# Antibody Fv against a Clostridiales phenylacetate-CoA ligase

The target was phenylacetate-coenzyme A ligase from a Clostridiales bacterium, possibly one domain of it. The binder was an antibody Fv, with heavy chain H: and light chain L:, each numbered sequentially. All structures and binding outcomes here were computed from models, not measured.

Target sequence: MDKVKGRSDDMLKIRGVNVFPSQIESVIVGNDKIGGHYQLVVRREGFADTLEVKVELVDAKILESFQDIEKLKKDLQHNLETVLGIQCKITILEPKTLERFVGKAQRIVDLRSK

Starting design: VH: QVQLQESGPGLVAPSQSLSITCTVSGFELTDQVYNWVRQPPGKGLEWLGMIYSDGDPDYNSALKSRLSISKDNSKSQVFLKMNSLHTDDTARYYCARLTFSSKSYWGQGTTLTVSS VL: DIVLTQSPASLSASVGETVTITCRASGNKHVYVAWYQQKQGKSPQLLVYSTDELKDGVPSRFSGSGSGTQYSLKINSLQPEDFGSYYCQHAFVGPITFGGGTKLEIK

Predicted complex (target, then binder):
Amino acid sequence: MDKVKGRSDDMLKIRGVNVFPSQIESVIVGNDKIGGHYQLVVRREGFADTLEVKVELVDAKILESFQDIEKLKKDLQHNLETVLGIQCKITILEPKTLERFVGKAQRIVDLRSK
Amino acid sequence: QVQLQESGPGLVAPSQSLSITCTVSGFELTDQVYNWVRQPPGKGLEWLGMIYSDGDPDYNSALKSRLSISKDNSKSQVFLKMNSLHTDDTARYYCARLTFSSKSYWGQGTTLTVSS
Amino acid sequence: DIVLTQSPASLSASVGETVTITCRASGNKHVYVAWYQQKQGKSPQLLVYSTDELKDGVPSRFSGSGSGTQYSLKINSLQPEDFGSYYCQHAFVGPITFGGGTKLEIK
């Protein structure tokens, strides 16, 4: 009997690496400056796929400090790279900017086949 | 195909420094994360540190004062330096991509013996 | 830092037996683990990632499971090629850590 691999219906394959939204969620919920809403955008750029992770601040007041935003972005980038093993691009948004989705698959915008 | 190949001095005297180079082929270095792991003879794996895609390192806290990790993207190389060697630093040293995702790549490792 | 306590440290079993190796994370938070096999004289090889996802090409007799602080690697119907050392690995936020390892010897 062949076993079905993992949760392929939630999975992204990026540069040969299987990326699950739950891996990204774990980093997001571990950061108290970031809300739980996120969007993943996957693109083919030249010869490589890219992953962008869009997140919302819990408090727009954080935008008043350039240093705080740069540290947050670097911290998220490093933490995601530790979990995923690949580079991703972080986009930090004001609260309530992203559309609210019910399912994890609806949070994925895959532009590689368009 | 991704390949990782470590090269180092083999034998070093106590109190001196170690330099090991990991040469990476099969993809660009700039968008990947690399780790250094060592294994003393007959013992388990010990993570030494990593280098992020942006070139910033992170280290095992117990060894941080003696470690330096850097890279040269133009040569597809990652470097490990360790100062003030002791005999218990004798181990096989690996460079690796470690991940909670489907791919993991390890070099064959290079052996360091610290002895008078 | 997260400490991974792996047990047993060594294990002897016969071909055809089923064995389970465990890995317990310190603290009380949910984590993700990977499992590696290392044969004597070789580099570690990934078996299971993201706790329960089997790497392509790994025999289906291997399986990972767990949640919270308790994680397991199960090997059904041991084969002669399964002897070696096994390590769990954690990297969530902060330093990567490995379990202490389990030597699996085939009788």

In the starting model, the heavy chain covered much of the site. H:Asp31 formed a salt bridge with target Arg15, and H:Asp56 formed one with target Lys74. Between them, H:Tyr52 lay against target His78 and Glu81 and hydrogen-bonded to target Thr82, while H:Ser53 hydrogen-bonded to target Glu81 and Gln87. The third heavy-chain loop ran along target Gly16 to Asn18 and reached target Val83. On the light chain, L:Phe92 sat against target Ser26 and L:Tyr49 hydrogen-bonded to target Asn18.

Each mutant below was compared with the parent sequence, meaning the best design at that point.

## H:Tyr52Arg

Here H:Tyr52Arg was examined. Predicted binding to the target was strongly diminished by it. The parent tyrosine packed against target His78 and Glu81 and hydrogen-bonded to target Thr82. The model could not place the mutant reliably, so the arginine's contacts are unknown. Losing the aromatic ring probably mattered, even though arginine is long and could in principle pair with an acid. The parent sequence kept H:Tyr52.

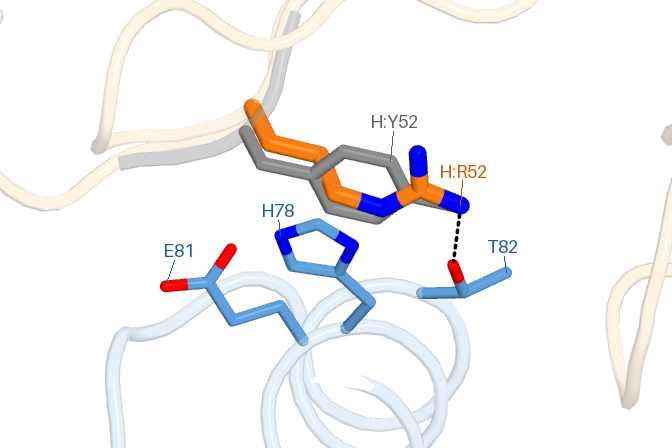
In this close-up of H:Tyr52Arg, the old side chain is gray, the new one orange, and target His78, Glu81 and Thr82 blue. Dashes in these pictures mark polar contacts in a single prediction; the description keeps to bonds found in a majority of the models.

## H:Ser102Pro

The model suggested that H:Ser102Pro left affinity for the target lower than before. H:Ser102 was a small residue in the third heavy-chain loop, resting against target Asn18. With proline there, the predicted placement was again unreliable, so no replacement contact can be described. Proline restricts the backbone, which may have suited this loop poorly. Serine stayed in the parent sequence.

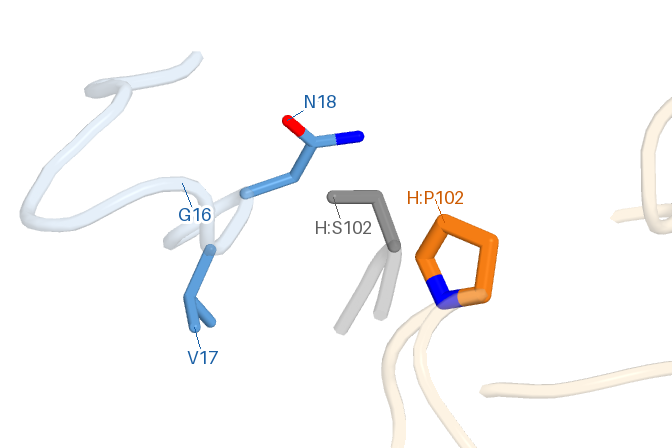
Close-up of H:Ser102Pro with target Gly16, Val17 and Asn18.

## H:Gln32Tyr

Mutant: H:Gln32Tyr; predicted classification: affinity-enhancing. The parent glutamine, in the first heavy-chain loop, made only slight contact with target Gly85. The new tyrosine's side chain hydrogen-bonded to the backbone of target Arg15 and packed against target Ile86. Next door, the backbone of H:Asp31 gained a hydrogen bond to target Arg15, while H:Ser53 lost its bond to target Gln87. Tyrosine offers both an aromatic surface and a polar hydroxyl, a plausible fit for this mixed patch. The edit was carried into the parent sequence.

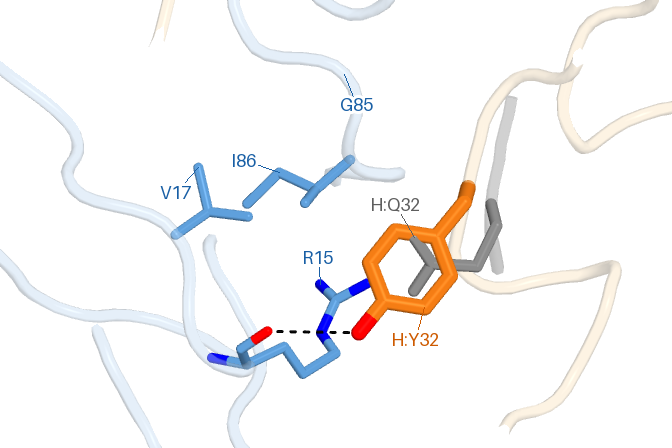
Close-up of H:Gln32Tyr with target Arg15, Val17, Gly85 and Ile86.

## H:Tyr52Ser

Here H:Tyr52Ser was examined. Predicted binding was greatly diminished by it. Serine kept a hydroxyl but gave up the ring that had packed against target His78 and Glu81. The model did not settle on a dependable placement, so the new contacts cannot be read. The result fits the inference that a hydroxyl alone was not enough here. The parent sequence was unchanged.

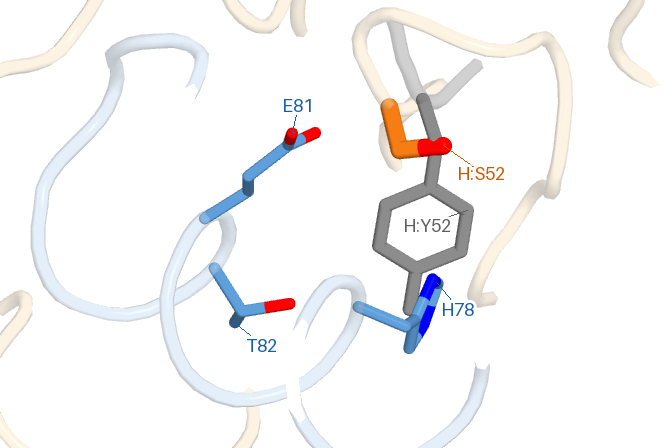
Close-up of H:Tyr52Ser with target His78, Glu81 and Thr82.

## H:Tyr52Lys

The model suggested that H:Tyr52Lys left affinity for the target much lower than before. Lysine replaced the same ring with a flexible, positively charged chain, and once more its placement was too uncertain to interpret. Target Glu81 might seem to invite a positive charge, but neither lysine nor arginine was predicted to make up for the lost tyrosine. H:Tyr52 remained.

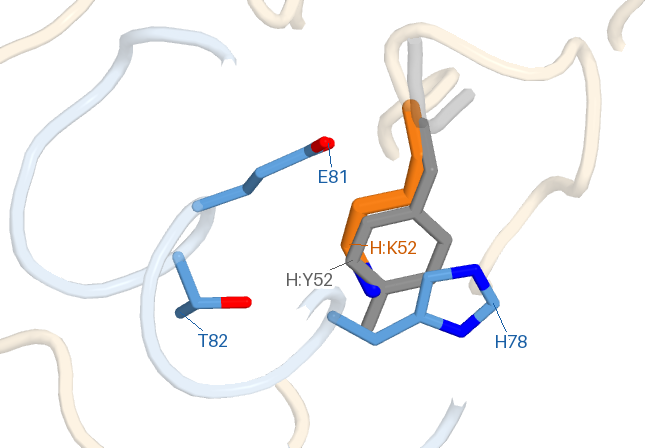
Close-up of H:Tyr52Lys with target His78, Glu81 and Thr82.

## L:Phe92His

Mutant: L:Phe92His; predicted classification: affinity-neutral. In the parent sequence, L:Phe92 packed against target Ser26 and Val27 from the third light-chain loop. Histidine made only light contact with target Ser26 and Thr82. It is smaller and more polar but still aromatic, which may be why the thinner contact carried no clear predicted cost. With no gain, phenylalanine was retained.

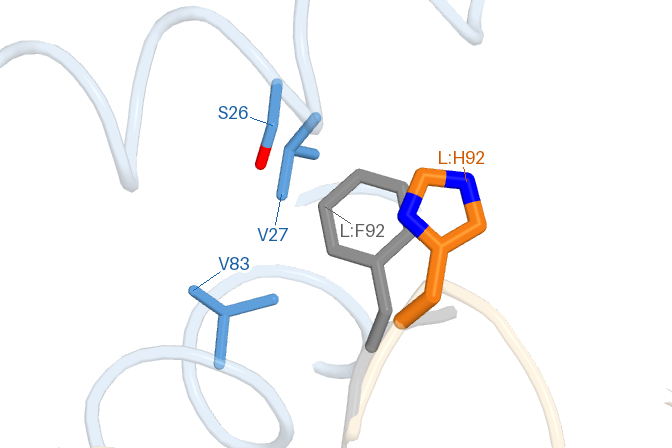
Close-up of L:Phe92His with target Ser26, Val27 and Val83.

## H:Asp54Ser, L:His30Phe, L:Asp52Tyr and L:Phe92Asn

Here H:Asp54Ser, L:His30Phe, L:Asp52Tyr and L:Phe92Asn were examined together. Predicted binding was strongly diminished by the set. H:Asp54 had hydrogen-bonded to target His78 and packed on it; serine only grazed it. L:Asp52 gave up a salt bridge with target Lys5, although the new tyrosine packed on target Lys5 and Gly6. L:His30 had packed on target Asp2, whereas phenylalanine held no stable contact. L:Asn92 touched target Ser26, Asn79 and Val83 only lightly. H:Asp56 gained a hydrogen bond to target His78, but that did not rescue the prediction. The lost charge and packing may have contributed, though the individual effects cannot be separated. None of the edits was kept.

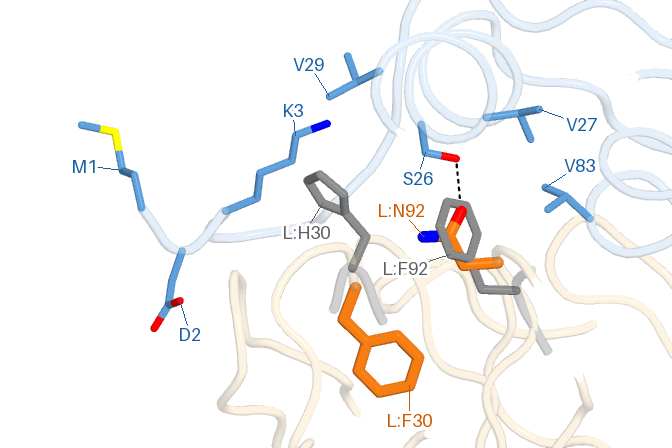
Close-up of L:Phe92Asn and L:His30Phe with target Met1, Asp2, Lys3, Ser26, Val27, Val29 and Val83.

## H:Tyr32Lys

The model suggested that H:Tyr32Lys left affinity for the target far lower than before. The parent tyrosine hydrogen-bonded to the backbone of target Arg15 and packed on target Ile86; lysine found no lasting contact. H:Asp31 also lost its backbone hydrogen bond to target Arg15 and its packing there. New contacts elsewhere, including a hydrogen bond from H:Ser53 to target Gln87, did not compensate. Losing the aromatic side chain was a likely cost, perhaps worsened by placing a positive charge near target Arg15. H:Tyr32 stayed.

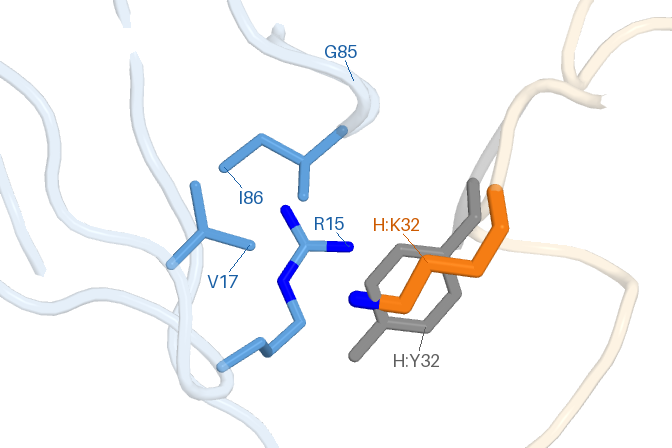
Close-up of H:Tyr32Lys with target Arg15, Val17, Gly85 and Ile86.

## H:Tyr32Met

Mutant: H:Tyr32Met; predicted classification: affinity-reducing. Methionine, uncharged and nonpolar, only brushed target Gly85 and Ile86 and could not replace the tyrosine's hydrogen bond to target Arg15. H:Asp31 lost its backbone hydrogen bond to the same residue, and H:Asp54 lost its packing on target His78. The inference is that greasiness alone did not replace an aromatic ring with a hydroxyl. The parent sequence was unchanged.

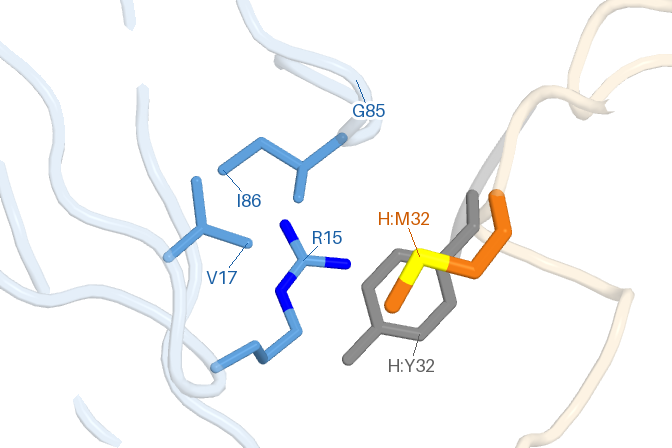
Close-up of H:Tyr32Met with target Arg15, Val17, Gly85 and Ile86.

## H:Thr30His, H:Thr99Met, H:Lys103Gln and L:Ala91His

Here H:Thr30His, H:Thr99Met, H:Lys103Gln and L:Ala91His were examined together. Predicted binding was essentially unaffected by them. H:Met99 exchanged a hydrogen bond to the backbone of target Leu84 for packing on target Val17 and Gly85. H:Gln103 hydrogen-bonded to the backbone of target Gly16, where lysine had made only slight contact. H:His30 still just touched target Gln87, and L:His91 lost the light contacts of the alanine. Gains and losses may have balanced, but the set does not show how. The parent sequence stayed as it was.

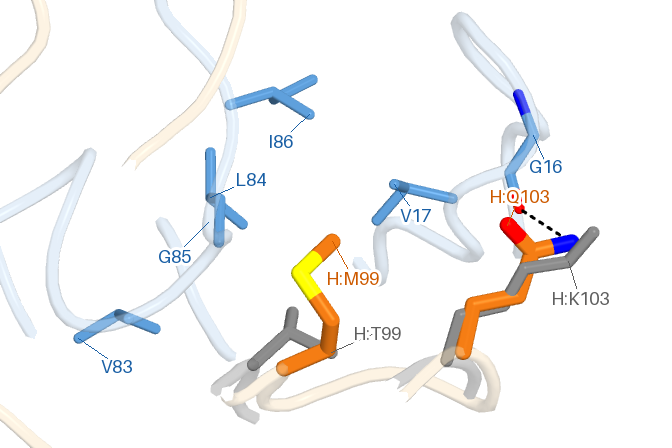
Close-up of H:Thr99Met and H:Lys103Gln with target Gly16, Val17, Val83, Leu84, Gly85 and Ile86.

## L:Phe92Val

The model suggested that L:Phe92Val left affinity for the target lower than before. Phenylalanine's packing on target Ser26 and Val27 gave way to faint contact with target Asn79 and Val83. The salt bridge between H:Asp31 and target Arg15 was also lost. Valine is nonpolar but smaller and not aromatic, which may explain why it fared worse than histidine at this position. L:Phe92 was retained.

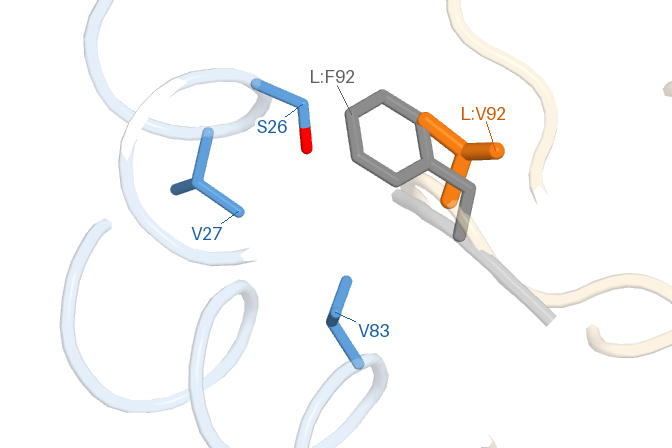
Close-up of L:Phe92Val with target Ser26, Val27 and Val83.

## L:Leu54Glu, L:Lys55Ala, L:Gly94Gln and L:Ile96Gln

Mutant: L:Leu54Glu, L:Lys55Ala, L:Gly94Gln and L:Ile96Gln; predicted classification: affinity-enhancing. L:Gln94 gained a hydrogen bond to target Thr82, which glycine had merely touched. L:Glu54 came lightly against target Lys3, an oppositely charged partner. L:Ala55, like the lysine before it, had no stable contact, and L:Gln96 touched target Thr82 as lightly as isoleucine had. Added polar contact may have helped, but no single edit can take the credit. All four entered the parent sequence.

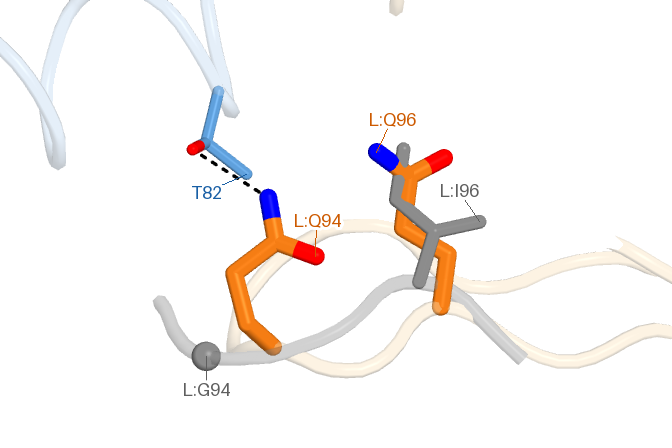
Close-up of L:Gly94Gln and L:Ile96Gln with target Thr82.

## H:Asp31Thr, H:Phe100Leu, L:Tyr49Leu and L:Ser50Leu

Here H:Asp31Thr, H:Phe100Leu, L:Tyr49Leu and L:Ser50Leu were examined together. Predicted binding was diminished by the set. H:Thr31 kept its packing on target Arg15 and its backbone pairing with target Gln87, but not the salt bridge. H:Leu100 lost a backbone hydrogen bond to target Gln23, and L:Leu49 lost the hydrogen bond to target Asn18. L:Leu50 gained packing on target Phe20 and Gln23. Replacing charged and polar groups with less suitable ones is a plausible cause, though the edits were not separated. None was carried forward.

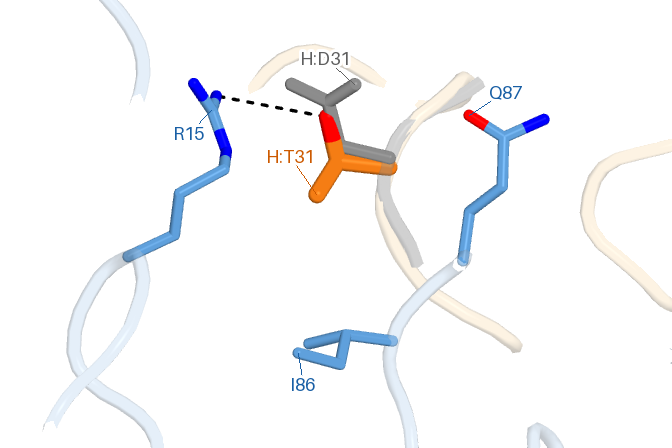
Close-up of H:Asp31Thr with target Arg15, Ile86 and Gln87.

## H:Ser53Met

The model suggested that H:Ser53Met left affinity for the target far lower than before. The backbone hydrogen bond to target Glu81 survived, but the serine side chain's own bond to that residue did not. Methionine packed more widely, on target Glu81, Ile86 and Gln87, while H:Asp31 lost its packing on target Arg15 and its backbone bonds to target Arg15 and Gln87. A larger, nonpolar side chain probably disturbed this polar spot. Serine was kept.

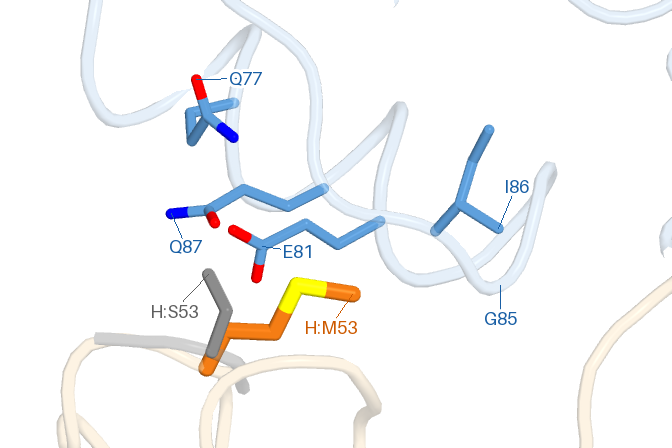
Close-up of H:Ser53Met with target Gln77, Glu81, Gly85, Ile86 and Gln87.

## H:Phe100Gln

Mutant: H:Phe100Gln; predicted classification: affinity-enhancing. The contacts do not explain this gain. The parent residue's backbone hydrogen bond to target Gln23 disappeared, leaving light touches on target Asn18, Gln23 and Val83, and H:Ser102 lost its packing on target Asn18. A polar side chain may simply have suited the surroundings better. The edit joined the parent sequence.

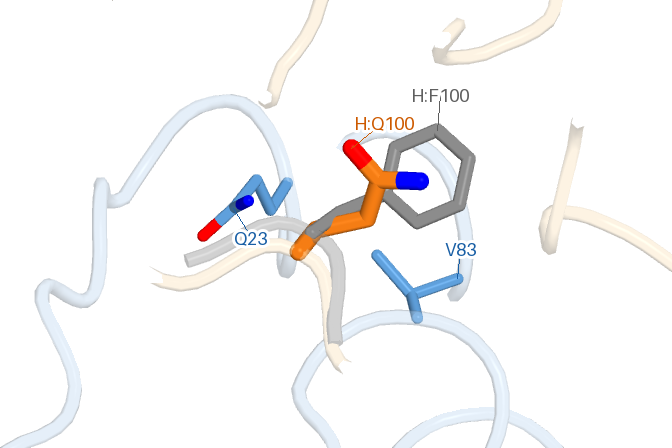
Close-up of H:Phe100Gln with target Gln23 and Val83.

## H:Gln100Ile

Here H:Gln100Ile was examined. Predicted binding was diminished by it. Isoleucine packed on target Val83, a firmer contact than glutamine had made, yet the prediction worsened. This is consistent with a preference for polarity at the position, although the contacts alone do not prove it. H:Gln100 stayed.

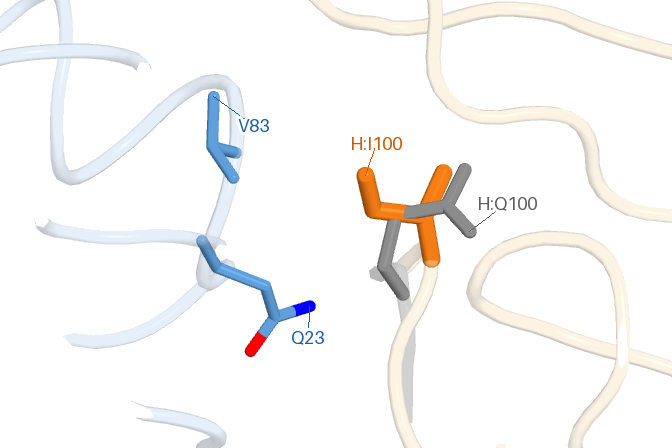
Close-up of H:Gln100Ile with target Gln23 and Val83.

## Final design

The best design overall combined H:Gln32Tyr, H:Phe100Gln, L:Leu54Glu, L:Lys55Ala, L:Gly94Gln and L:Ile96Gln. Its predicted binding was far better than that of the starting design, and its interface was modelled with confidence.

Final design: VH: QVQLQESGPGLVAPSQSLSITCTVSGFELTDYVYNWVRQPPGKGLEWLGMIYSDGDPDYNSALKSRLSISKDNSKSQVFLKMNSLHTDDTARYYCARLTQSSKSYWGQGTTLTVSS VL: DIVLTQSPASLSASVGETVTITCRASGNKHVYVAWYQQKQGKSPQLLVYSTDEEADGVPSRFSGSGSGTQYSLKINSLQPEDFGSYYCQHAFVQPQTFGGGTKLEIK

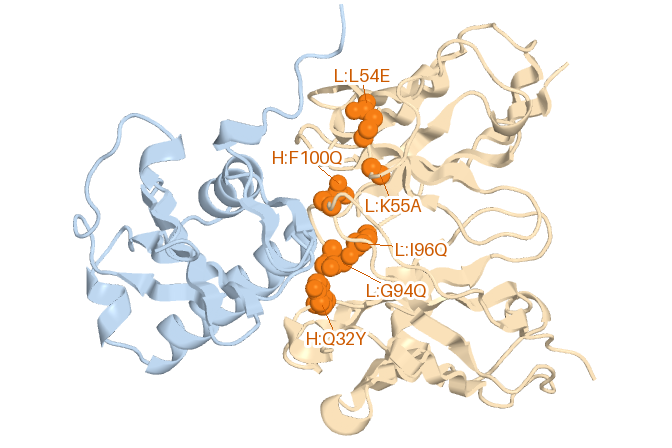
The whole final complex, with the target pale blue, the binder pale orange, and the side chains that differ from the start shown as orange spheres.

## What this target wants from a binder

The predictions favor tyrosine at H:52, against target His78 and Glu81: arginine, lysine and serine all fared far worse. They also favor tyrosine at H:32, where it can reach the backbone of target Arg15 and pack on target Ile86. Glutamine, methionine and lysine were all weaker choices there, lysine by a large margin.

At H:53, a small polar serine is favored beside target Glu81, and bulky methionine is best avoided. Acids at H:31, H:54 and H:56 match target Arg15, His78 and Lys74. Support for keeping the first two is tentative, because their replacements were tested only within groups, and H:56 was never varied.

In the third heavy-chain loop, glutamine at H:100 is favored over phenylalanine and isoleucine, even though its contacts are light. More packing did not guarantee a better prediction. Proline at H:102 is best avoided.

On the light chain, an aromatic residue at L:92 is favored near target Ser26: histidine matched phenylalanine, while valine was worse. Glutamine at L:94, near target Thr82, and glutamate at L:54, near target Lys3, are reasonable choices, but their separate contributions remain unknown.